# Side-chain swaps in a minibinder for peptidyl-prolyl cis-trans isomerase

The target is a eukaryotic peptidyl-prolyl cis-trans isomerase.

Target sequence: MSQQNPIVFFDVSIGGRPAGRMKMELFADVVPKTAENFRQLCTGEYKKNGEPQGYKNCTFHRVIKDFMIQGGDFLKGDGTGSMSIYGEKFADENFTIKHTGPGLLSMANSGPNTNGCQFFITSTKTEYLDGRHVVFGKLIDGLLTLRKIENVQTGPNNKPKLPVVITECGEY

Starting binder sequence: PDTEEEREEVLRQLDELIKEIKEKKAKSKKKDWFQWLIELVEAFKKAHLEGKPTAAVIRDQIREIREHANAQ

Folding the sequences together gives this model.
């Protein structure tokens, strides 16, 4: 029997106003370790000192039109934080899935084998990232929400001027 | 859309960034890490010469890569 890949969601607000839900398939069949890290950070089931860790109330802190939206730094909120369910950082699992279009989930990093909690969602094809960032999922619903986030006004360092917040997240 | 001046400017900035990273690599014990950064910048340069990504994307990537290079 085939296993179904996990399906997770983000409910997103922009400036305190609901912007919709993004529904995402995680490619556990191709990158099980990377997918499991993201899944547990969506459910909050990973604990550190008894405290759930994860994306609830995390922001998208870096948004660049025609490129991607980046978030997942629930430690620092500014791109400097790193954590995973395996330790601070974990290895690039593989580069099998390419950045072929919008709506792909990929791991942010600071060099080889530095995956943590931060991720981005492509808003276009970003093939120049192939082989350097691990693609681990795709948007299966909520492209309108992605486009709303992609088009927010930004200030220095491409930080949204109005907070873009994951108000709720989980697994189906 | 990018102007020709914007495209030429980011190409100069990419070339300067490659030079900066090569100088850091020469002085560092983390040569493989700096080589990875050089190859990333070269991938952006190749893509830019082929008409993508936009100058705005490249300027952001230059800033971020420079910050990572300086943090080592």
């Amino acid at each position: 029997m085939s296993q179904q890949n996990p399906i997770v969601f983000f409910d997103v607000s922009i400036g305190g106003r609901p912007a919709g839900r993004m529904k995402m398939e995680l490619f556990a069949d191709v990158v099980p370790k990377t997918a499991e890290n993201f899944r547990q950070l969506c459910t909050g089931e990973y604990k550190k000192n008894g405290e759930p860790q994860g994306y609830k109330n995390c922001t998208f802190h870096r948004v660049i039109k025609d490129f991607m939206i980046q978030g997942g730094d629930f430690l620092k909120g500014d791109g400097t934080g790193s954590m995973s369910i395996y330790g601070e950082k974990f290895a690039d699992e593989n580069f099998t899935i390419k950045h072929t279009g919008p709506g792909l989930l990929s791991m942010a990093n600071s060099g080889p084998n530095t995956n943590g909690c931060q991720f981005f969602i492509t808003s276009t094809k970003t093939e120049y990232l192939d082989g350097r960032h691990v693609v681990f999922g795709k948007l299966i619903d909520g492209l309108l929400t992605l486009r709303k986030i992609e088009n927010v006004q930004t200030g220095p360092n491409n930080k949204p001027k109005l907070p873009v917040v994951i108000t709720e997240c989980g697994e189906y | 859309p990018d102007t020709e001046e914007e495209r030429e400017e980011v190409l100069r900035q990419l070339d300067e960034l490659i030079k900066e990273i090569k100088e850091k690599k020469a002085k560092s014990k983390k040569k493989d890490w700096f080589q990875w950064l050089i190859e990333l910048v070269e991938a952006f340069k190749k893509a830019h010469l082929e008409g993508k990504p936009t100058a705005a994307v490249i300027r952001d990537q230059i800033r971020e890569i420079r910050e990572h290079a300086n943090a080592q």

All structures and binding outcomes here are computed predictions, and none has been measured.

## 1. What does E39→W do to binding?

The starting design is the first parent, and its E39, in helix 2, only grazes target R132. With tryptophan there, predicted affinity falls sharply. The mutant cannot be placed reliably on the target, so the cause is uncertain, but a bulky neutral ring may suit this spot less than an acid that complements the arginine.

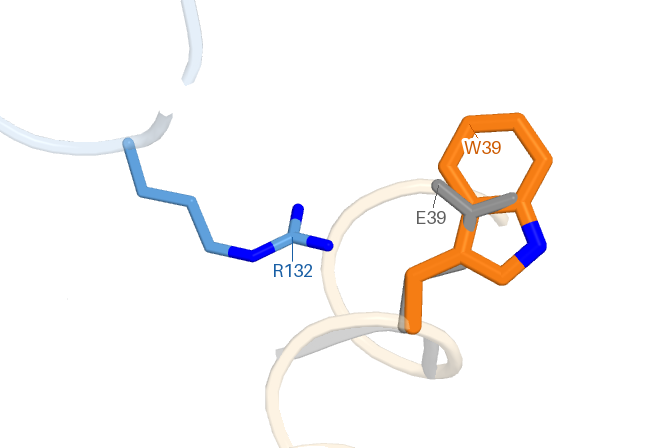
E39→W laid onto the parent's pose near target R132, with the old side chain gray, the new one orange and the target residue blue. Here and below, any dashes link polar atoms that lie close in one sampled model; some don't hold up in repeat predictions, and the text doesn't count them.

## 2. How does A47→M fare?

The binder's A47, also in helix 2, rests against target Y128. The methionine mutant is predicted to bind much worse, and no dependable binding arrangement emerges. Alanine probably allows a close approach to the tyrosine that a longer side chain obstructs.

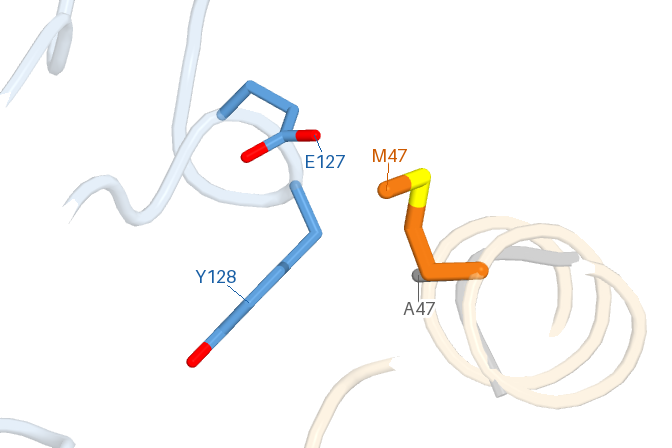
A47→M with target E127 and Y128.

## 3. What follows from D60→Y?

In binder helix 3, D60 forms a salt bridge with target R62, lies against target I64 and hydrogen-bonds to target N158. The predicted effect of tyrosine is negative.

The new side chain touches all three partners and hydrogen-bonds to R62, but the salt bridge and the bond to N158 are gone. Elsewhere, binder F44 loses target L129, binder K52 its salt bridge to target E127, and binder Q61 its hydrogen bond to R62. A compact acid seems to seat the binder better than a large ring.

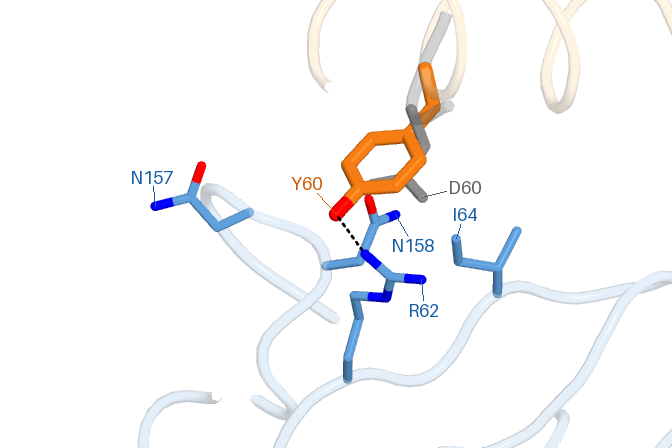
D60→Y among target R62, I64, N157 and N158.

## 4. Does F44→I change anything?

From helix 2, the binder's F44 presses against target Y128 and L129. Predicted affinity falls with isoleucine. I44 keeps Y128 but no longer reaches L129, and binder R63 loses a hydrogen bond to target N157. Both side chains are hydrophobic, so the difference likely lies in the reach and flat shape of the ring.

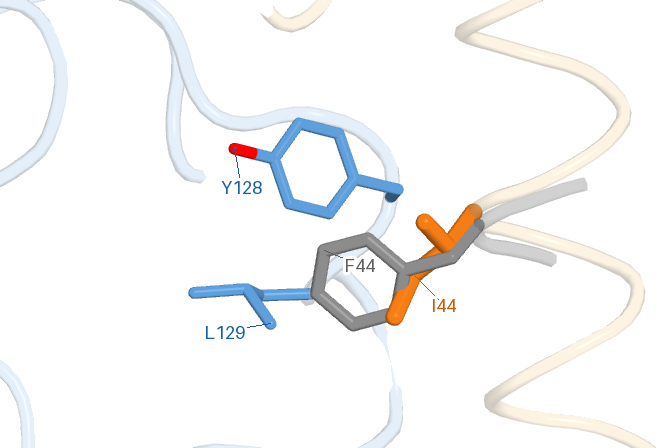
F44→I beside target Y128 and L129.

## 5. What happens when R63→D reverses a charge?

The binder's R63, in helix 3, touches and hydrogen-bonds to target N157, while sitting near another positive charge, target R62. The predicted effect of aspartate is strongly negative, and the complex becomes too uncertain to read. Arginine's long reach to N157 may be worth more than any relief from repulsion. The new acid could also repel the binder's own D60 and E64.

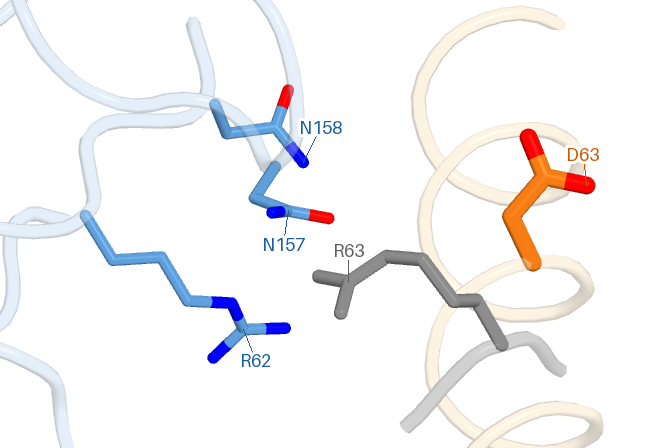
R63→D with target R62, N157 and N158.

## 6. How does F44→V compare with the parent?

Valine now replaces the binder ring that spans target Y128 and L129. This mutant is predicted to bind worse. It has no trustworthy pose, but the result agrees with the isoleucine mutant: short, branched side chains probably cannot cover the same hydrophobic patch.

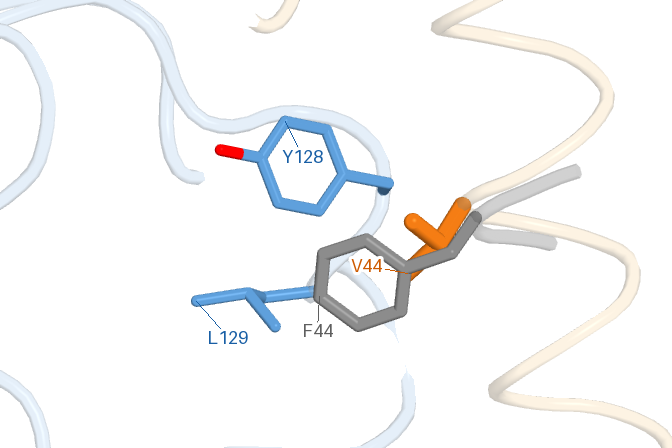
F44→V beside target Y128 and L129.

## 7. What does the pair E39→Y/H68→N do?

Binder E39 brushes target R132, and binder H68, late in helix 3, leans on target S110. With both swapped, predicted affinity drops steeply, leaving no reliable contacts to inspect. An aromatic residue at position 39 echoes the tryptophan mutant, but the loss cannot be assigned to either swap alone.

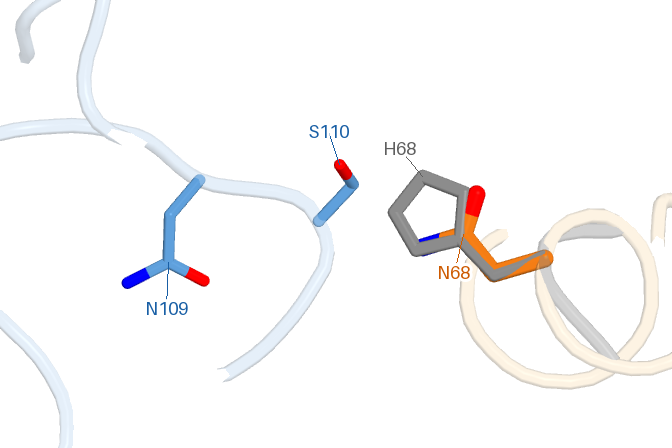
H68→N laid onto the parent's pose, with target N109 and S110.

## 8. Where does E64→V lead?

The binder's E64, in helix 3, makes a salt bridge with target R62. With valine, predicted affinity rises sharply, and this mutant becomes the parent.

V64 hardly touches R62, so direct contacts do not explain the gain. Binder D60 already pairs with that arginine, and perhaps a compact nonpolar group fits here better than a second acid that is costly to strip of water. A salt bridge in a model does not guarantee that a residue is the best choice.

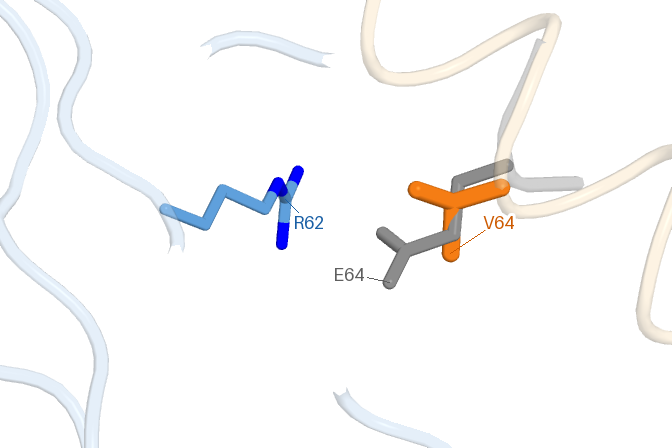
E64→V next to target R62.

## 9. What comes of Q61→F?

In helix 3, binder Q61 hydrogen-bonds to target R62 and sits against target F67. The phenylalanine mutant is predicted to bind far worse, with no convincing placement on the target. Two aromatic rings can pack well together when there is room, but here the rigid newcomer may crowd F67 and R62.

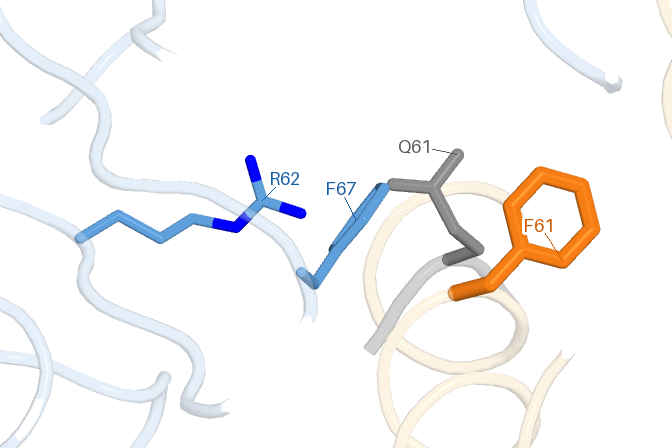
Q61→F with target R62 and F67.

## 10. Does V64→A matter?

The parent's V64 makes only glancing contact with target R62. Trimming it to alanine has a large negative predicted effect. A64 holds no lasting contact with the target. Since alanine also lacks a charge, removing the acid seems insufficient to explain valine's advantage, and its extra nonpolar bulk probably contributes.

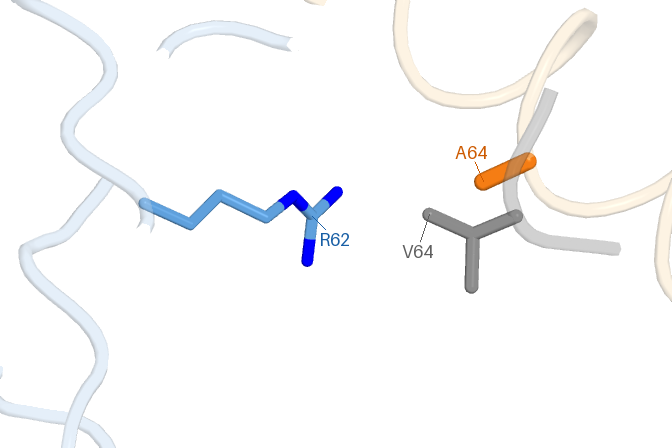
V64→A next to target R62.

## 11. What is the effect of H68→D?

Binder H68, which lies against target S110, is this time swapped alone. Predicted affinity falls. D68 only skims the serine, suggesting that the histidine ring supplies a contact surface that a short, charged side chain cannot match.

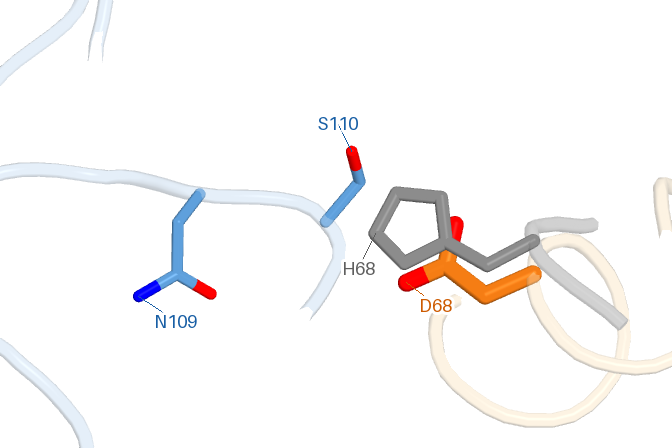
H68→D near target N109 and S110.

## 12. How does the binder respond to W36→L?

W36, in binder helix 2, spreads across target G111, P112 and R132. With leucine the design is predicted to bind much worse, and its position on the target is unresolved. Tryptophan's broad face is well suited to lying against glycine, proline and arginine, and leucine likely covers too little of this loop surface.

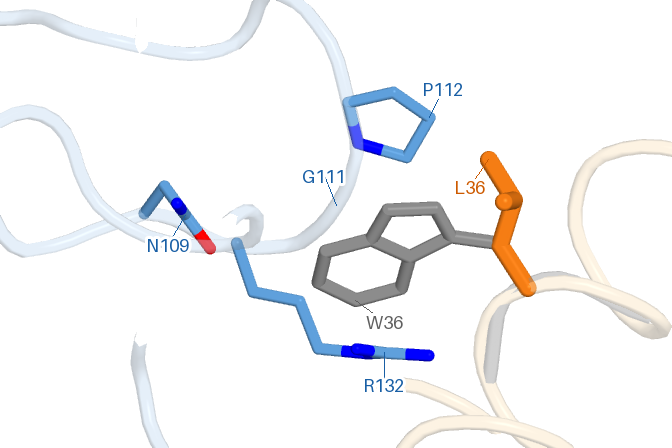
W36→L laid onto the parent's pose, with target N109, G111, P112 and R132.

## 13. What about A47→G?

Glycine removes the methyl group that binder A47 sets against target Y128. The predicted effect is negative. G47 has no persistent target contact, while binder K52 now rests on target E127 and comes near the like charge of target K125. Glycine may also loosen the helix. With methionine disfavored as well, alanine appears to be about the size this spot accepts.

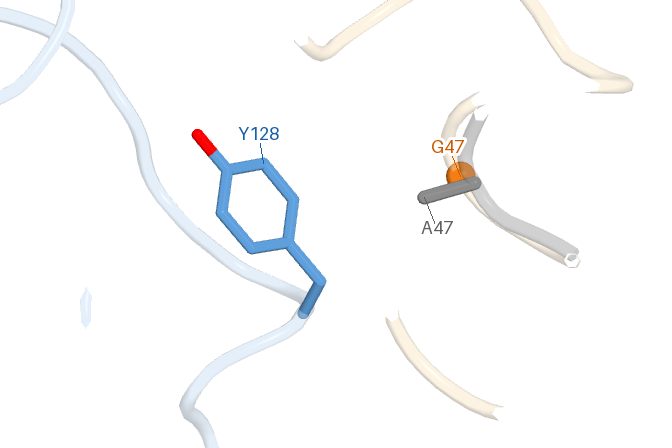
A47→G beside target Y128.

## 14. How does P53→L/A55→V turn out?

P53, in the binder loop before helix 3, contacts target Y128, whereas A55, within that helix, has no regular partner on the target. The double mutant is predicted to bind better, and both swaps pass into the parent.

L53 still contacts Y128, and V55 makes no sustained target contact. Leucine might fit the tyrosine more snugly, or either swap might adjust the binder's own structure, but their contributions cannot be separated.

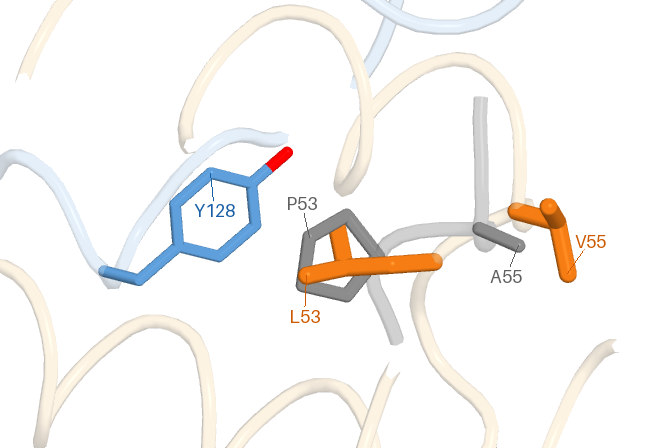
P53→L/A55→V with target Y128.

## 15. What results from A43→T/V57→R?

Binder A43, in helix 2, lightly touches target Y128, and binder V57, in helix 3, nestles against target F67. Predicted affinity falls a long way, and no credible pose is found. A long, charged arginine could disrupt the nonpolar contact with F67, or threonine could crowd Y128. Either or both may be responsible.

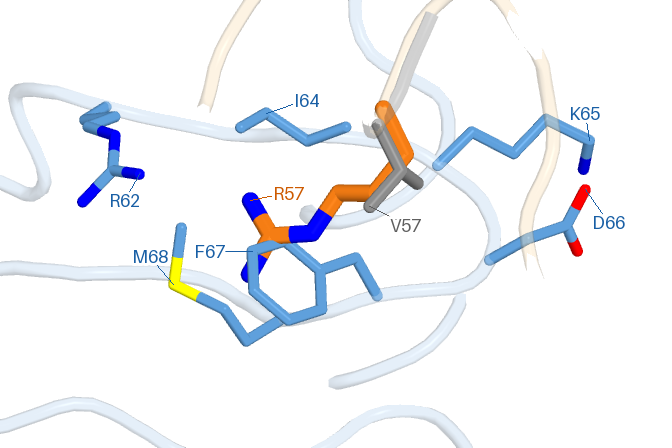
V57→R laid onto the parent's pose, with target R62, I64, K65, D66, F67 and M68.

## 16. Which way does A43→F/F44→Y move the prediction?

In the parent, A43 just reaches target Y128, while F44 contacts target F67, Y128 and L129. The predicted effect is strongly negative, and the modelled complex is unreliable. Both swaps add bulk around the same patch, and tyrosine brings a hydroxyl into nonpolar surroundings. Crowding is plausible, though neither swap is tested alone.

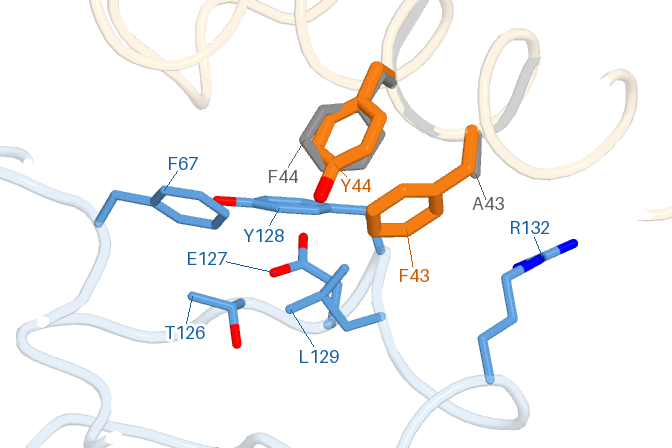
A43→F/F44→Y laid onto the parent's pose, with target F67, T126, E127, Y128, L129 and R132.

## 17. Does I65→T make a difference?

I65, in binder helix 3, has no consistent contact with the target. Predicted affinity rises with threonine, and the swap is carried forward.

T65 does not engage the target either, and binder Q61 loses both its hydrogen bond to target R62 and its contact with target F67. The contacts therefore leave the gain unexplained, although a shift in how helix 3 sits is possible.

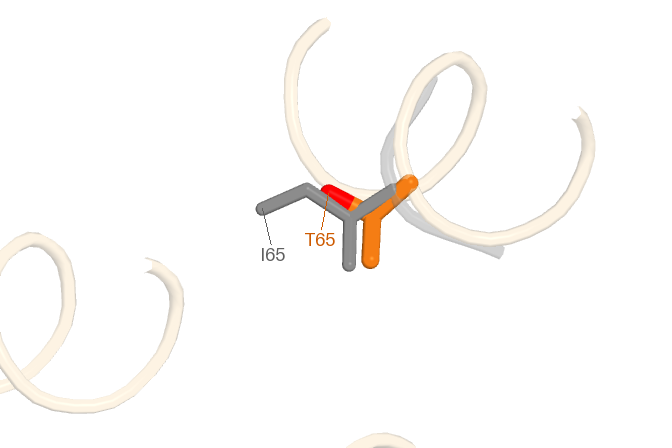
I65→T, with no target residue close enough to be drawn.

## 18. What does L37→Q bring?

The binder's L37 sits in helix 2 without a steady partner on the target. The glutamine mutant is predicted to bind better and replaces the parent. Q37 brushes target S110 and G111. A polar amide may suit the backbone of this loop better than leucine does, but such light contact is thin evidence.

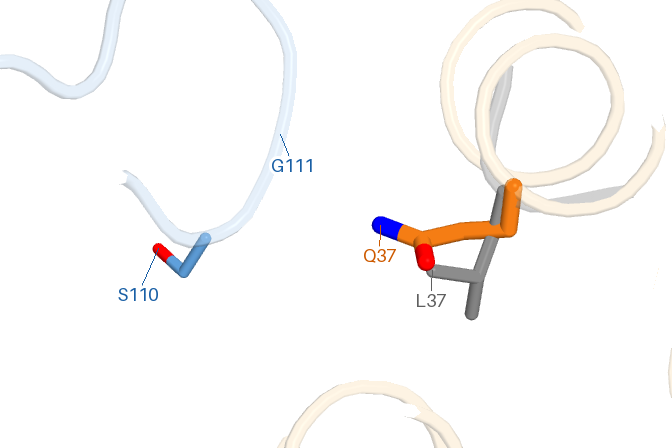
L37→Q near target S110 and G111.

## What does this target want from a binder?

The best design in the series carries L37→Q/P53→L/A55→V/E64→V/I65→T. It is predicted to bind far better than the start, and its interface is modelled with confidence.

Final binder sequence: PDTEEEREEVLRQLDELIKEIKEKKAKSKKKDWFQWQIELVEAFKKAHLEGKLTVAVIRDQIRVTREHANAQ

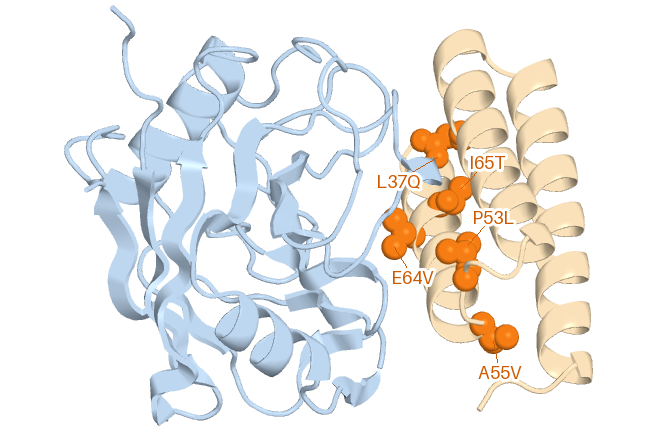
The whole final complex, with the target pale blue, the binder pale orange and the side chains that differ from the start as orange spheres.

Along binder helix 2, the predictions favor broad aromatic rings at two positions: W36 against target N109, G111, P112 and R132, and F44 against target F67, Y128 and L129. They favor alanine at 47, beside target Y128, and keeping the acid at 39, which forms a salt bridge with target R132 in the final model.

Along helix 3, they favor the short acid D60 for target R62 and N158, the long hydrogen-bond donor R63 for target N157, and the H68 ring for target S110. Valine is preferred at binder position 64, and polar side chains at 37 and 65, despite little or no direct contact.

Support for binder A43, L53, V55 and V57 comes only from paired swaps. Binder W33, L40 and K52 meet target S110, R132 and E127 respectively, but are never varied.

The swaps to avoid, by these predictions, are those that shrink the binder's rings at 36 and 44, put bulky groups at 39, 47, 60 or 61, place aspartate at 63 or 68, or pare down A47 or V64.